Engineer: The target is an NADP-dependent oxidoreductase domain-containing protein, and the site is chemically mixed. A loop with Tyr13, Asn14, His15 and His16 runs into a proline-rich stretch, Pro19 to Glu26. Nearby lie Lys83 and a tail segment, Tyr150 to Ser154. A binder has to cover greasy rings while satisfying exposed polar groups and charges.

Target sequence: MAPQKVFFTGLPYNHHTLPSWGWPPERVKTGLENAVRILLQEGYDAIGYFIAPEQGLKVFEDKLLEQKWDAVIIGWGVRGNQKLTHWLEDMINCVRVESPETKILFNWDPESTIDTVRRNIPVTDESDKTAMNEVFEKSGIEGRITFGKYDMPS

The starting reference is a 63-residue helical minibinder.

Starting binder: SEELREAIEELIEAAGDMEYLKEYARMIKTKEWLIHFLEYAAEDDNYPEEFREFARKLAKRLQ

Predicted starting complex, target first:
Amino acid sequence: MAPQKVFFTGLPYNHHTLPSWGWPPERVKTGLENAVRILLQEGYDAIGYFIAPEQGLKVFEDKLLEQKWDAVIIGWGVRGNQKLTHWLEDMINCVRVESPETKILFNWDPESTIDTVRRNIPVTDESDKTAMNEVFEKSGIEGRITFGKYDMPS
Amino acid sequence: SEELREAIEELIEAAGDMEYLKEYARMIKTKEWLIHFLEYAAEDDNYPEEFREFARKLAKRLQ
Repeated sequence: MAPQKVFFTGLPYNHHTLPSWGWPPERVKTGLENAVRILLQEGYDAIGYFIAPEQGLKVFEDKLLEQKWDAVIIGWGVRGNQKLTHWLEDMINCVRVESPETKILFNWDPESTIDTVRRNIPVTDESDKTAMNEVFEKSGIEGRITFGKYDMPS
Repeated sequence: SEELREAIEELIEAAGDMEYLKEYARMIKTKEWLIHFLEYAAEDDNYPEEFREFARKLAKRLQ
């Protein structure tokens, strides 16, 4: 059995809608990186792929289709902003159509991401944790986090 | 560009005590990015009205 695959997504830390929350961009960046690190250490084959709505739904769809995901986590930055309701809706419907076996999960901040994942797709094979700890020891989170390009309209 | 640098300095001053916003402003690397932020900020009720009006005026000036 392979470790469960987790796709953590949401707004990139430098998205123009985030500063009004009062959170420093560097703190958001670190929180997202730590969330992915903790997922790996807890036995999940996780990535962070943070997409600005301005990049378009196709960017999300393409990443979703690169492999079979056990879960997609959509960050609070998308769900907590009423002006992004259409973006949230588009992402949810994309998952339901293109990857119907994938669970859609919600955190309430970066630090809660592991709790959300554990609650919905707990690790049941202890060897998964060993496998992912070996991956983390070798490369940390290298290559596992992408922040989308600057929030420019194309 | 000098126009972008001057506009960023204005944004930093307008941010006042909003240190998170000053940090964000220092990250902005293009005029297009700055305009996009300002246009959004002008309509974001989480910002004080005075700041929203500043953002609206600066965005128009840069275009």

Analyst: Its helix 2, helix 3 and the loops beside them face the site. The structures and binding effects discussed here are all computed; they are plausible, but nobody has measured them.

Engineer: First mutant: M27D+E43Q. On helix 2, Met27 packs against the target's Tyr13, Asn14 and Pro25; at the end of helix 3, Glu43 bonds to Lys83 through its backbone. Stronger binder, weaker binder, or no change?

Analyst: Weaker binder, by prediction, so the reference stays. The model gives no reliable placement for either new residue. A likely factor is Asp27, which puts a charge where a greasy side chain met a ring and a proline.

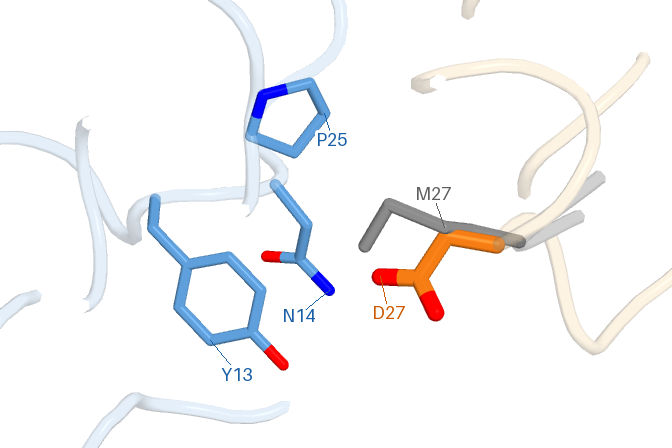
Close-up of M27D, with the old side chain gray, the new one orange and the target's Tyr13, Asn14 and Pro25 blue. Dashes in these pictures mark polar contacts in a single prediction; the text goes by what most predictions agree on, which may be fewer bonds.

Engineer: Next, Y20E+N46Q. Tyr20, on helix 2, covers the target's Pro19, Gly22 and Pro24, while Asn46, in the loop after helix 3, rests on Ser20. What happens to binding?

Analyst: It likely goes down, and by a lot; the reference is unchanged. The new contacts can't be trusted. Glu20 probably hurts by replacing an aromatic ring with a charge beside two prolines, though N46Q may contribute.

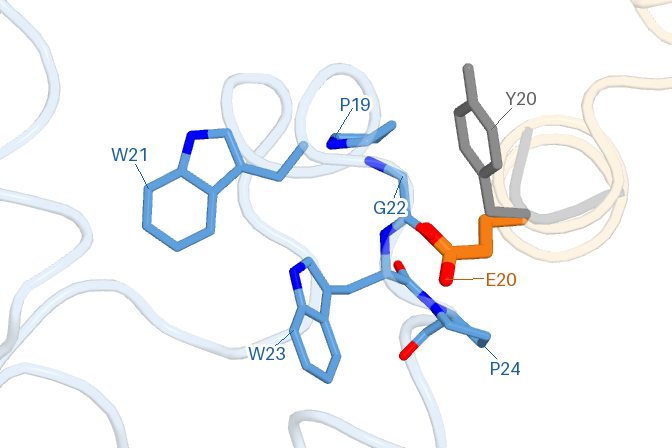
Y20E laid onto the earlier design's pose, near the target's Pro19, Trp21, Gly22, Trp23 and Pro24.

Engineer: Y24N+F37M. Helix 2's Tyr24 packs on the target's Asn14, His15, Pro19 and Pro25, and its side chain hydrogen-bonds to the backbone of Asn14 and His16. Phe37, on helix 3, packs on His16. Does this pair sacrifice binding strength?

Analyst: Yes, a large share of it is predicted to go, and the reference stands. No dependable pose shows what replaces the old contacts. Both mutations remove an aromatic ring, which may be the shared problem, but the two can't be separated.

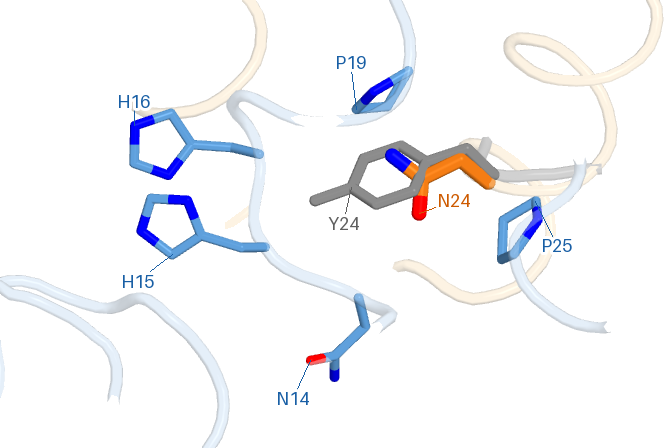
Y24N laid onto the earlier design's pose, near the target's Asn14, His15, His16, Pro19 and Pro25.

Engineer: E23F+Y47F. Glu23, on helix 2, packs on the target's Pro25 and hydrogen-bonds to the backbone of Glu26, despite sitting near that residue's like charge. Tyr47, in the loop after helix 3, packs on Ser20 and bonds to its backbone. Does the pair raise binding?

Analyst: It doesn't; it is expected to lower it greatly, so the reference holds. The new contacts are unresolved. Phenylalanine can't form either side-chain hydrogen bond, which plausibly explains the loss.

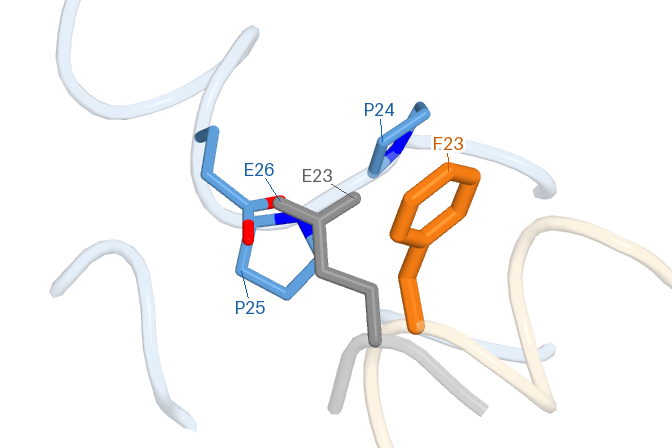
Close-up of E23F with the target's Pro24, Pro25 and Glu26.

Engineer: E32K+H36L, both on helix 3. Glu32 packs on the target's Met152, and His36 on His16. Which bin: stronger, weaker, or no change?

Analyst: Stronger binder, by a wide predicted margin, and this mutant becomes the reference. Lys32 still packs on Met152, while Leu36 reaches both His16 and Tyr150. The added greasy contact may help, but the credit belongs to the pair.

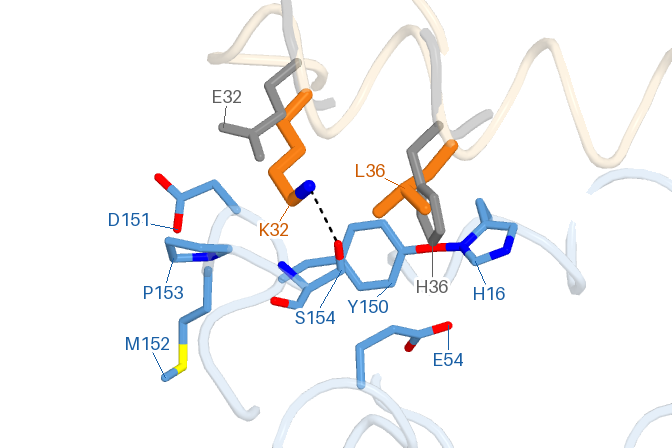
Close-up of H36L and E32K with the target's His16, Glu54, Tyr150, Asp151, Met152, Pro153 and Ser154.

Engineer: On that new reference, T30S+W33V. Thr30, in the loop between helices 2 and 3, only grazes the target's Asp151. Trp33, at the start of helix 3, packs on Asn14 and Tyr150. What happens to binding?

Analyst: It likely goes up, again by a lot, and both mutations are carried forward. Ser30 now hydrogen-bonds to Asp151 through backbone and side chain alike. Val33 packs on Tyr150 and Asp151, and neighboring Lys29 gains a backbone bond to Asp151 and packs on it and Pro153. Tyr24 loses its two hydrogen bonds. The smaller side chains may allow a closer fit around Asp151, though neither can be credited alone.

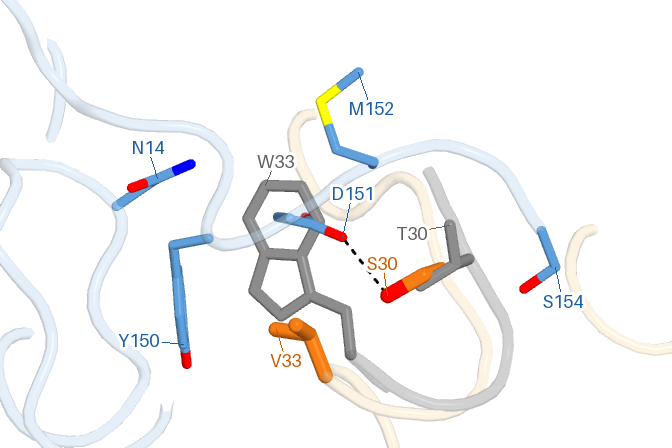
Close-up of W33V and T30S with the target's Asn14, Tyr150, Asp151, Met152 and Ser154.

Engineer: E23Y+K29V. Glu23 now packs on the target's Pro25 and Glu26 and keeps its bond to Glu26's backbone; Lys29 has the loop contacts just described. Is binding strength sacrificed?

Analyst: Yes, heavily, according to the prediction; the reference stays. Neither replacement has a trustworthy pose. V29 gives up a positive charge near the target's Asp151, a plausible cost, but Tyr23 may be as much to blame.

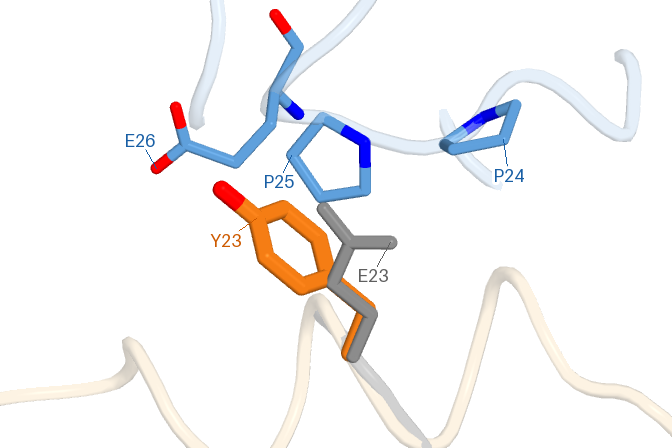
E23Y laid onto the earlier design's pose, near the target's Pro24, Pro25 and Glu26.

Engineer: Y20L+V33I. Tyr20 still covers the target's Pro19, Gly22 and Pro24, and Val33 packs on Tyr150 and Asp151. Does this raise binding?

Analyst: It doesn't; a large drop is predicted, and the reference is kept. The contacts are again unclear. Leu20 is greasy but not aromatic, so losing the ring beside the prolines is a reasonable suspect; V33I is a modest change, yet not cleared.

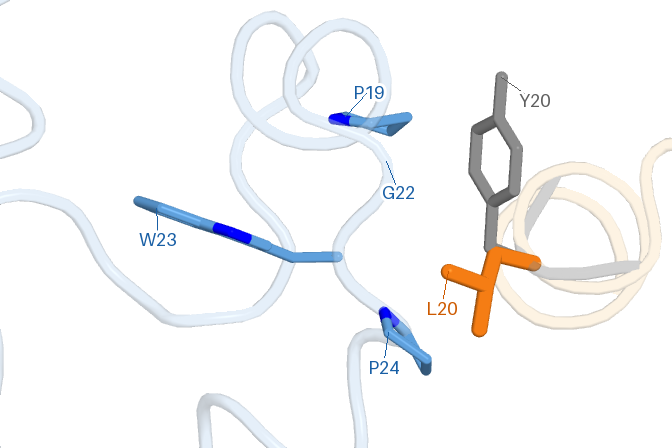
Y20L laid onto the earlier design's pose, near the target's Pro19, Gly22, Trp23 and Pro24.

Engineer: Y20W+F37W keeps both positions aromatic. Tyr20's contacts are as before, and Phe37 on helix 3 now touches the target's His16 and Pro19. Stronger, weaker, or no change?

Analyst: Weaker binder, and far weaker by prediction, so no update. Yet Trp20 keeps all its packing and adds a hydrogen bond to Pro19's backbone, and Trp37 keeps its neighbors. Elsewhere, Glu23 loses its bond to Glu26's backbone. That loss may matter, but the contacts don't fully explain so large a fall.

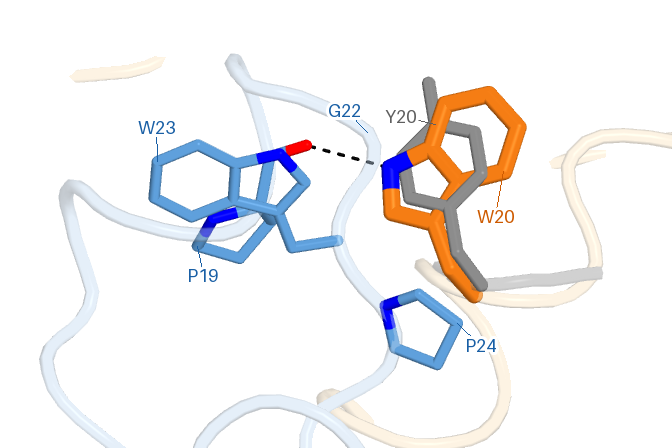
Close-up of Y20W with the target's Pro19, Gly22, Trp23 and Pro24.

Engineer: D44K+Y47F, both in the loop after helix 3. Asp44 hydrogen-bonds to the target's Ser20; Tyr47 packs on Ser20 and bonds to its backbone. What happens to binding?

Analyst: It likely goes down, clearly though not drastically, and the reference remains. Lys44 and Phe47 both still pack on Ser20, but both hydrogen bonds are gone. Losing that polar pairing is the probable cause, with the shares unknown.

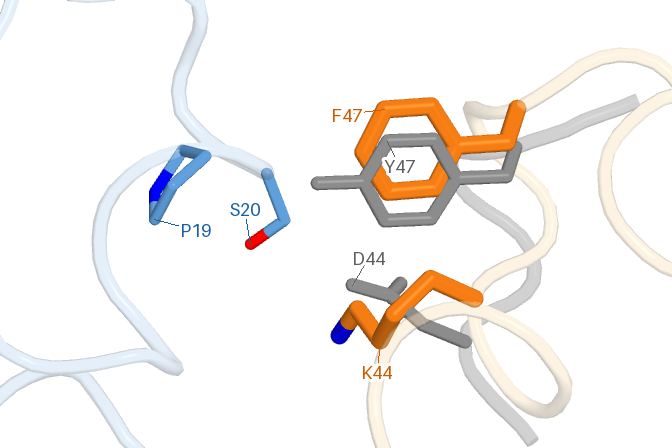
Close-up of Y47F and D44K with the target's Pro19 and Ser20.

Engineer: L21K+E23R, both on helix 2. Leu21 only brushes the target's Pro19, while Glu23 holds Pro25 and Glu26. Does this sacrifice strength?

Analyst: Yes, a great deal is predicted to be lost; the reference stands. No pose is reliable. Opposite charge near Glu26 might look attractive, but Arg23 gives up glutamate's hydrogen bond, which may be the larger effect.

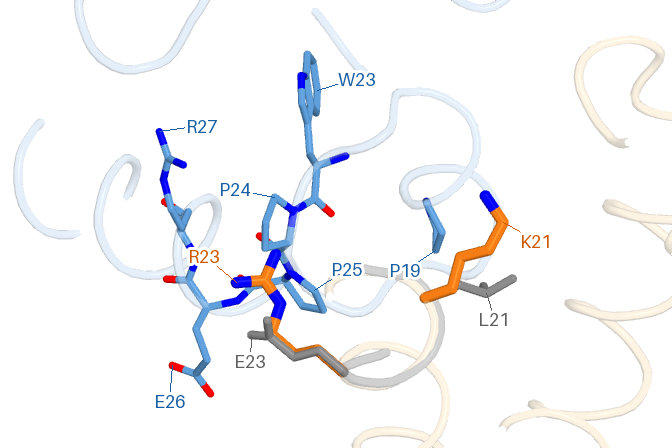
E23R and L21K laid onto the earlier design's pose, near the target's Pro19, Trp23, Pro24, Pro25, Glu26 and Arg27.

Engineer: Y20W+F37H. Trp20 returns, with histidine replacing the Phe37 that packs on the target's His16 and Pro19. Does it raise binding?

Analyst: It doesn't; binding is predicted to be about flat, and the reference is retained. Trp20 again packs like Tyr20 and bonds to Pro19's backbone, while His37 hydrogen-bonds to His16's backbone. That new bond may offset lost packing. Since Trp20 is common to both mutants, the comparison shows that, beside it, His37 is better tolerated than Trp37.

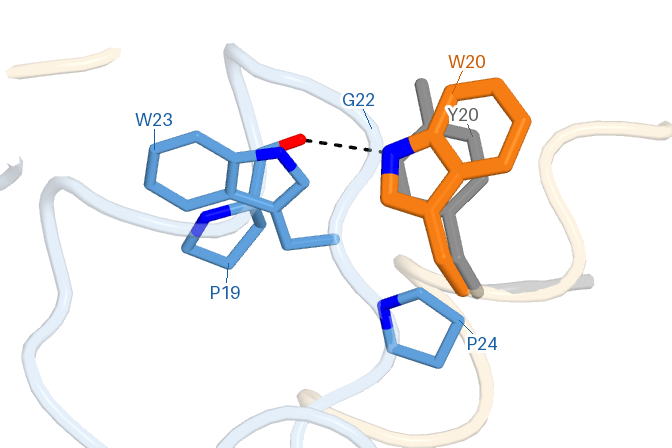
Close-up of Y20W from this mutant, with the target's Pro19, Gly22, Trp23 and Pro24.

Engineer: M27R+I28L. Met27 packs on the target's Tyr13 and Pro25; Ile28, in the following loop, just grazes Asp151. Which bin?

Analyst: Weaker binder, by a large predicted margin, so nothing is carried forward. The new contacts are unresolved. Arg27 places a charge in a greasy contact, as Asp27 did with the opposite sign, and that is the likelier problem.

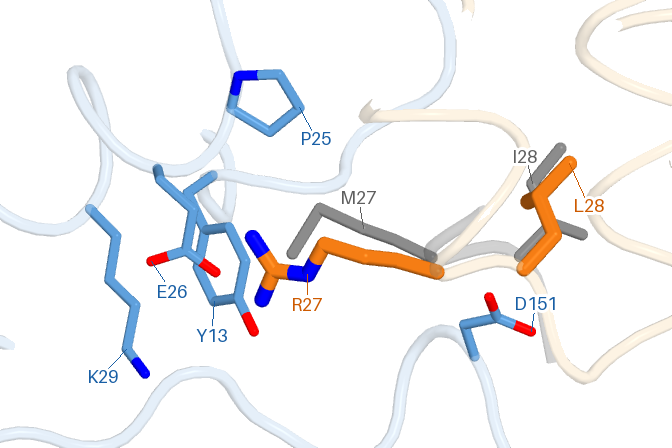
M27R and I28L laid onto the earlier design's pose, near the target's Tyr13, Pro25, Glu26, Lys29 and Asp151.

Engineer: E23K+F37Y. Glu23 holds the target's Pro25 and Glu26; Phe37 packs on His16 and Pro19. What happens to binding?

Analyst: It likely falls far, leaving the reference in place. Tyr37 keeps both of its neighbors, but Lys23 merely skims Pro25 and loses the bond to Glu26's backbone. The contacts therefore point toward position 23, without proving it.

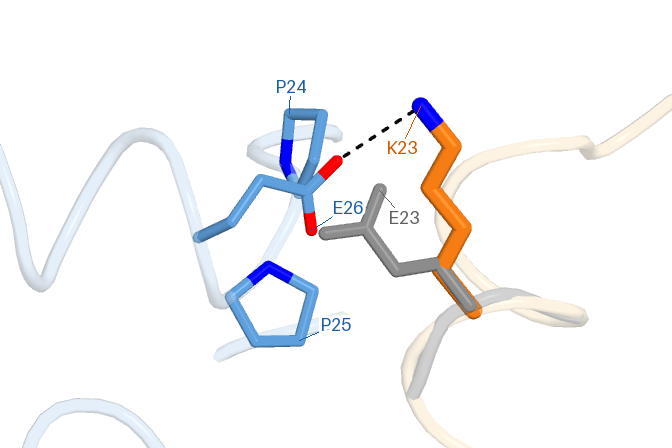
Close-up of E23K with the target's Pro24, Pro25 and Glu26.

Engineer: K29R+F37N. Lys29's backbone bonds to the target's Asp151, and the residue packs on Asp151 and Pro153; Phe37 has its usual contacts. Is strength sacrificed?

Analyst: Yes, severely, by prediction, and the reference survives. There is no dependable pose. Arginine preserves the positive charge, so the swap of a ring for small, polar Asn37 is the easier loss to rationalize, but K29R isn't exonerated.

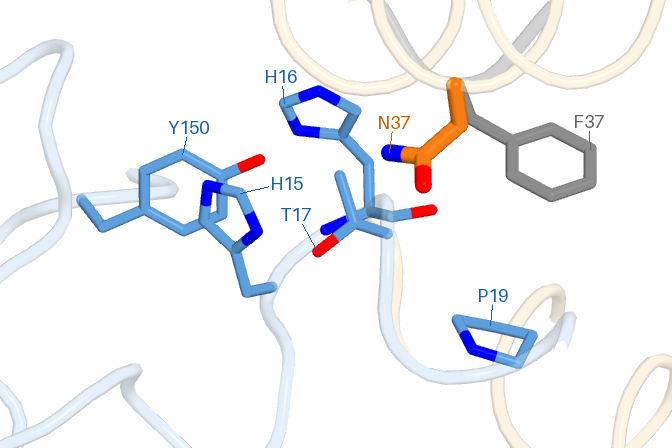
F37N laid onto the earlier design's pose, near the target's His15, His16, Thr17, Pro19 and Tyr150.

Engineer: E23V+S30N. Glu23 grips the target's Pro25 and Glu26, and Ser30 bonds to Asp151 through backbone and side chain. Does this raise binding?

Analyst: It doesn't; it is modelled as much weaker, so the reference stays. Val23 scarcely meets Pro25 and cannot replace the side-chain hydrogen bond. Asn30 instead bonds to the backbone of Asp151 and Met152, which evidently isn't enough to compensate.

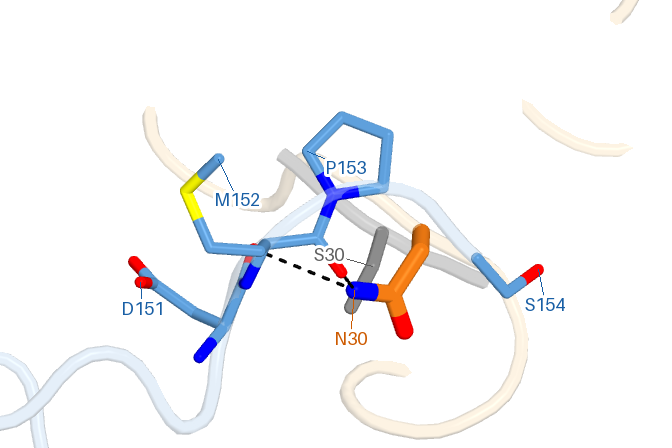
Close-up of S30N with the target's Asp151, Met152, Pro153 and Ser154.

Engineer: Y40D+N46S. On helix 3, Tyr40 packs on the target's His16, Thr17 and Lys83 and hydrogen-bonds to Asn81; Asn46 barely meets Ser20. Stronger, weaker, or no change?

Analyst: Weaker binder, plainly so in the prediction, and the reference is unchanged. Asp40 forms a salt bridge with Lys83 and still packs on His16, and Tyr24 regains a bond to Asn14's backbone. Ser46 touches as little as Asn46 did. The new charge pairing probably doesn't repay the lost ring contacts and the bond to Asn81.

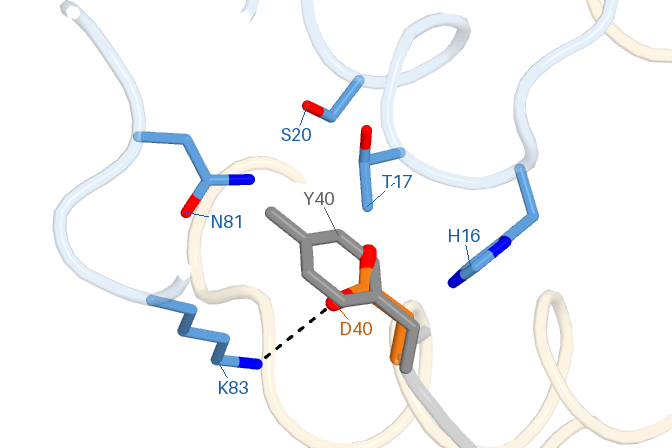
Close-up of Y40D with the target's His16, Thr17, Ser20, Asn81 and Lys83.

Engineer: Which design stands at the end, and what does this target want from a binder?

Analyst: The best is the reference formed by E32K+H36L and then T30S+W33V, predicted to bind far better than the start.

Final binder: SEELREAIEELIEAAGDMEYLKEYARMIKSKKVLILFLEYAAEDDNYPEEFREFARKLAKRLQ

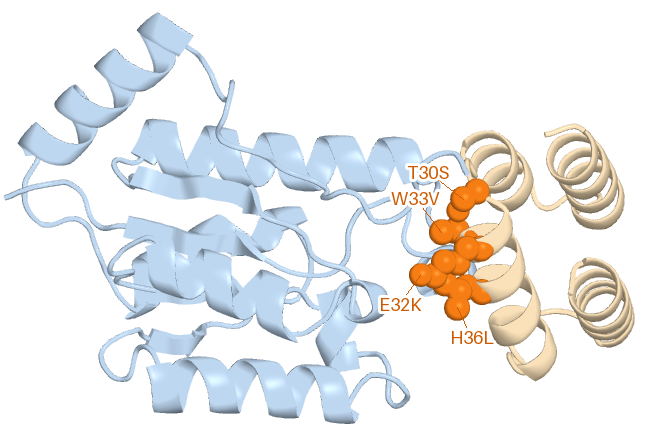
The whole final complex, target pale blue and binder pale orange, with the side chains that differ from the start as orange spheres.

Analyst: On helix 2, the predictions favor an aromatic residue at 20 against the target's prolines: Tyr, or Trp with the right partner. They favor Glu at 23, where Phe, Tyr, Arg, Lys and Val all appear in much weaker mutants, though never alone. Position 27 suits greasy Met; avoid charge there. Tyr24 is worth keeping, on thinner evidence.

Around the target's Asp151, Lys29, Ser30 and compact Val33 work as a set. On helix 3, Leu36 supplies greasy contact and Tyr40 combines a ring with a hydrogen bond. Position 37 favors Phe, with His tolerated beside Trp20; Trp there looks risky. Near Ser20, keep the hydrogen bonds of Asp44 and Tyr47. Because every mutant carries two mutations, most of these preferences remain inferences, not isolated effects.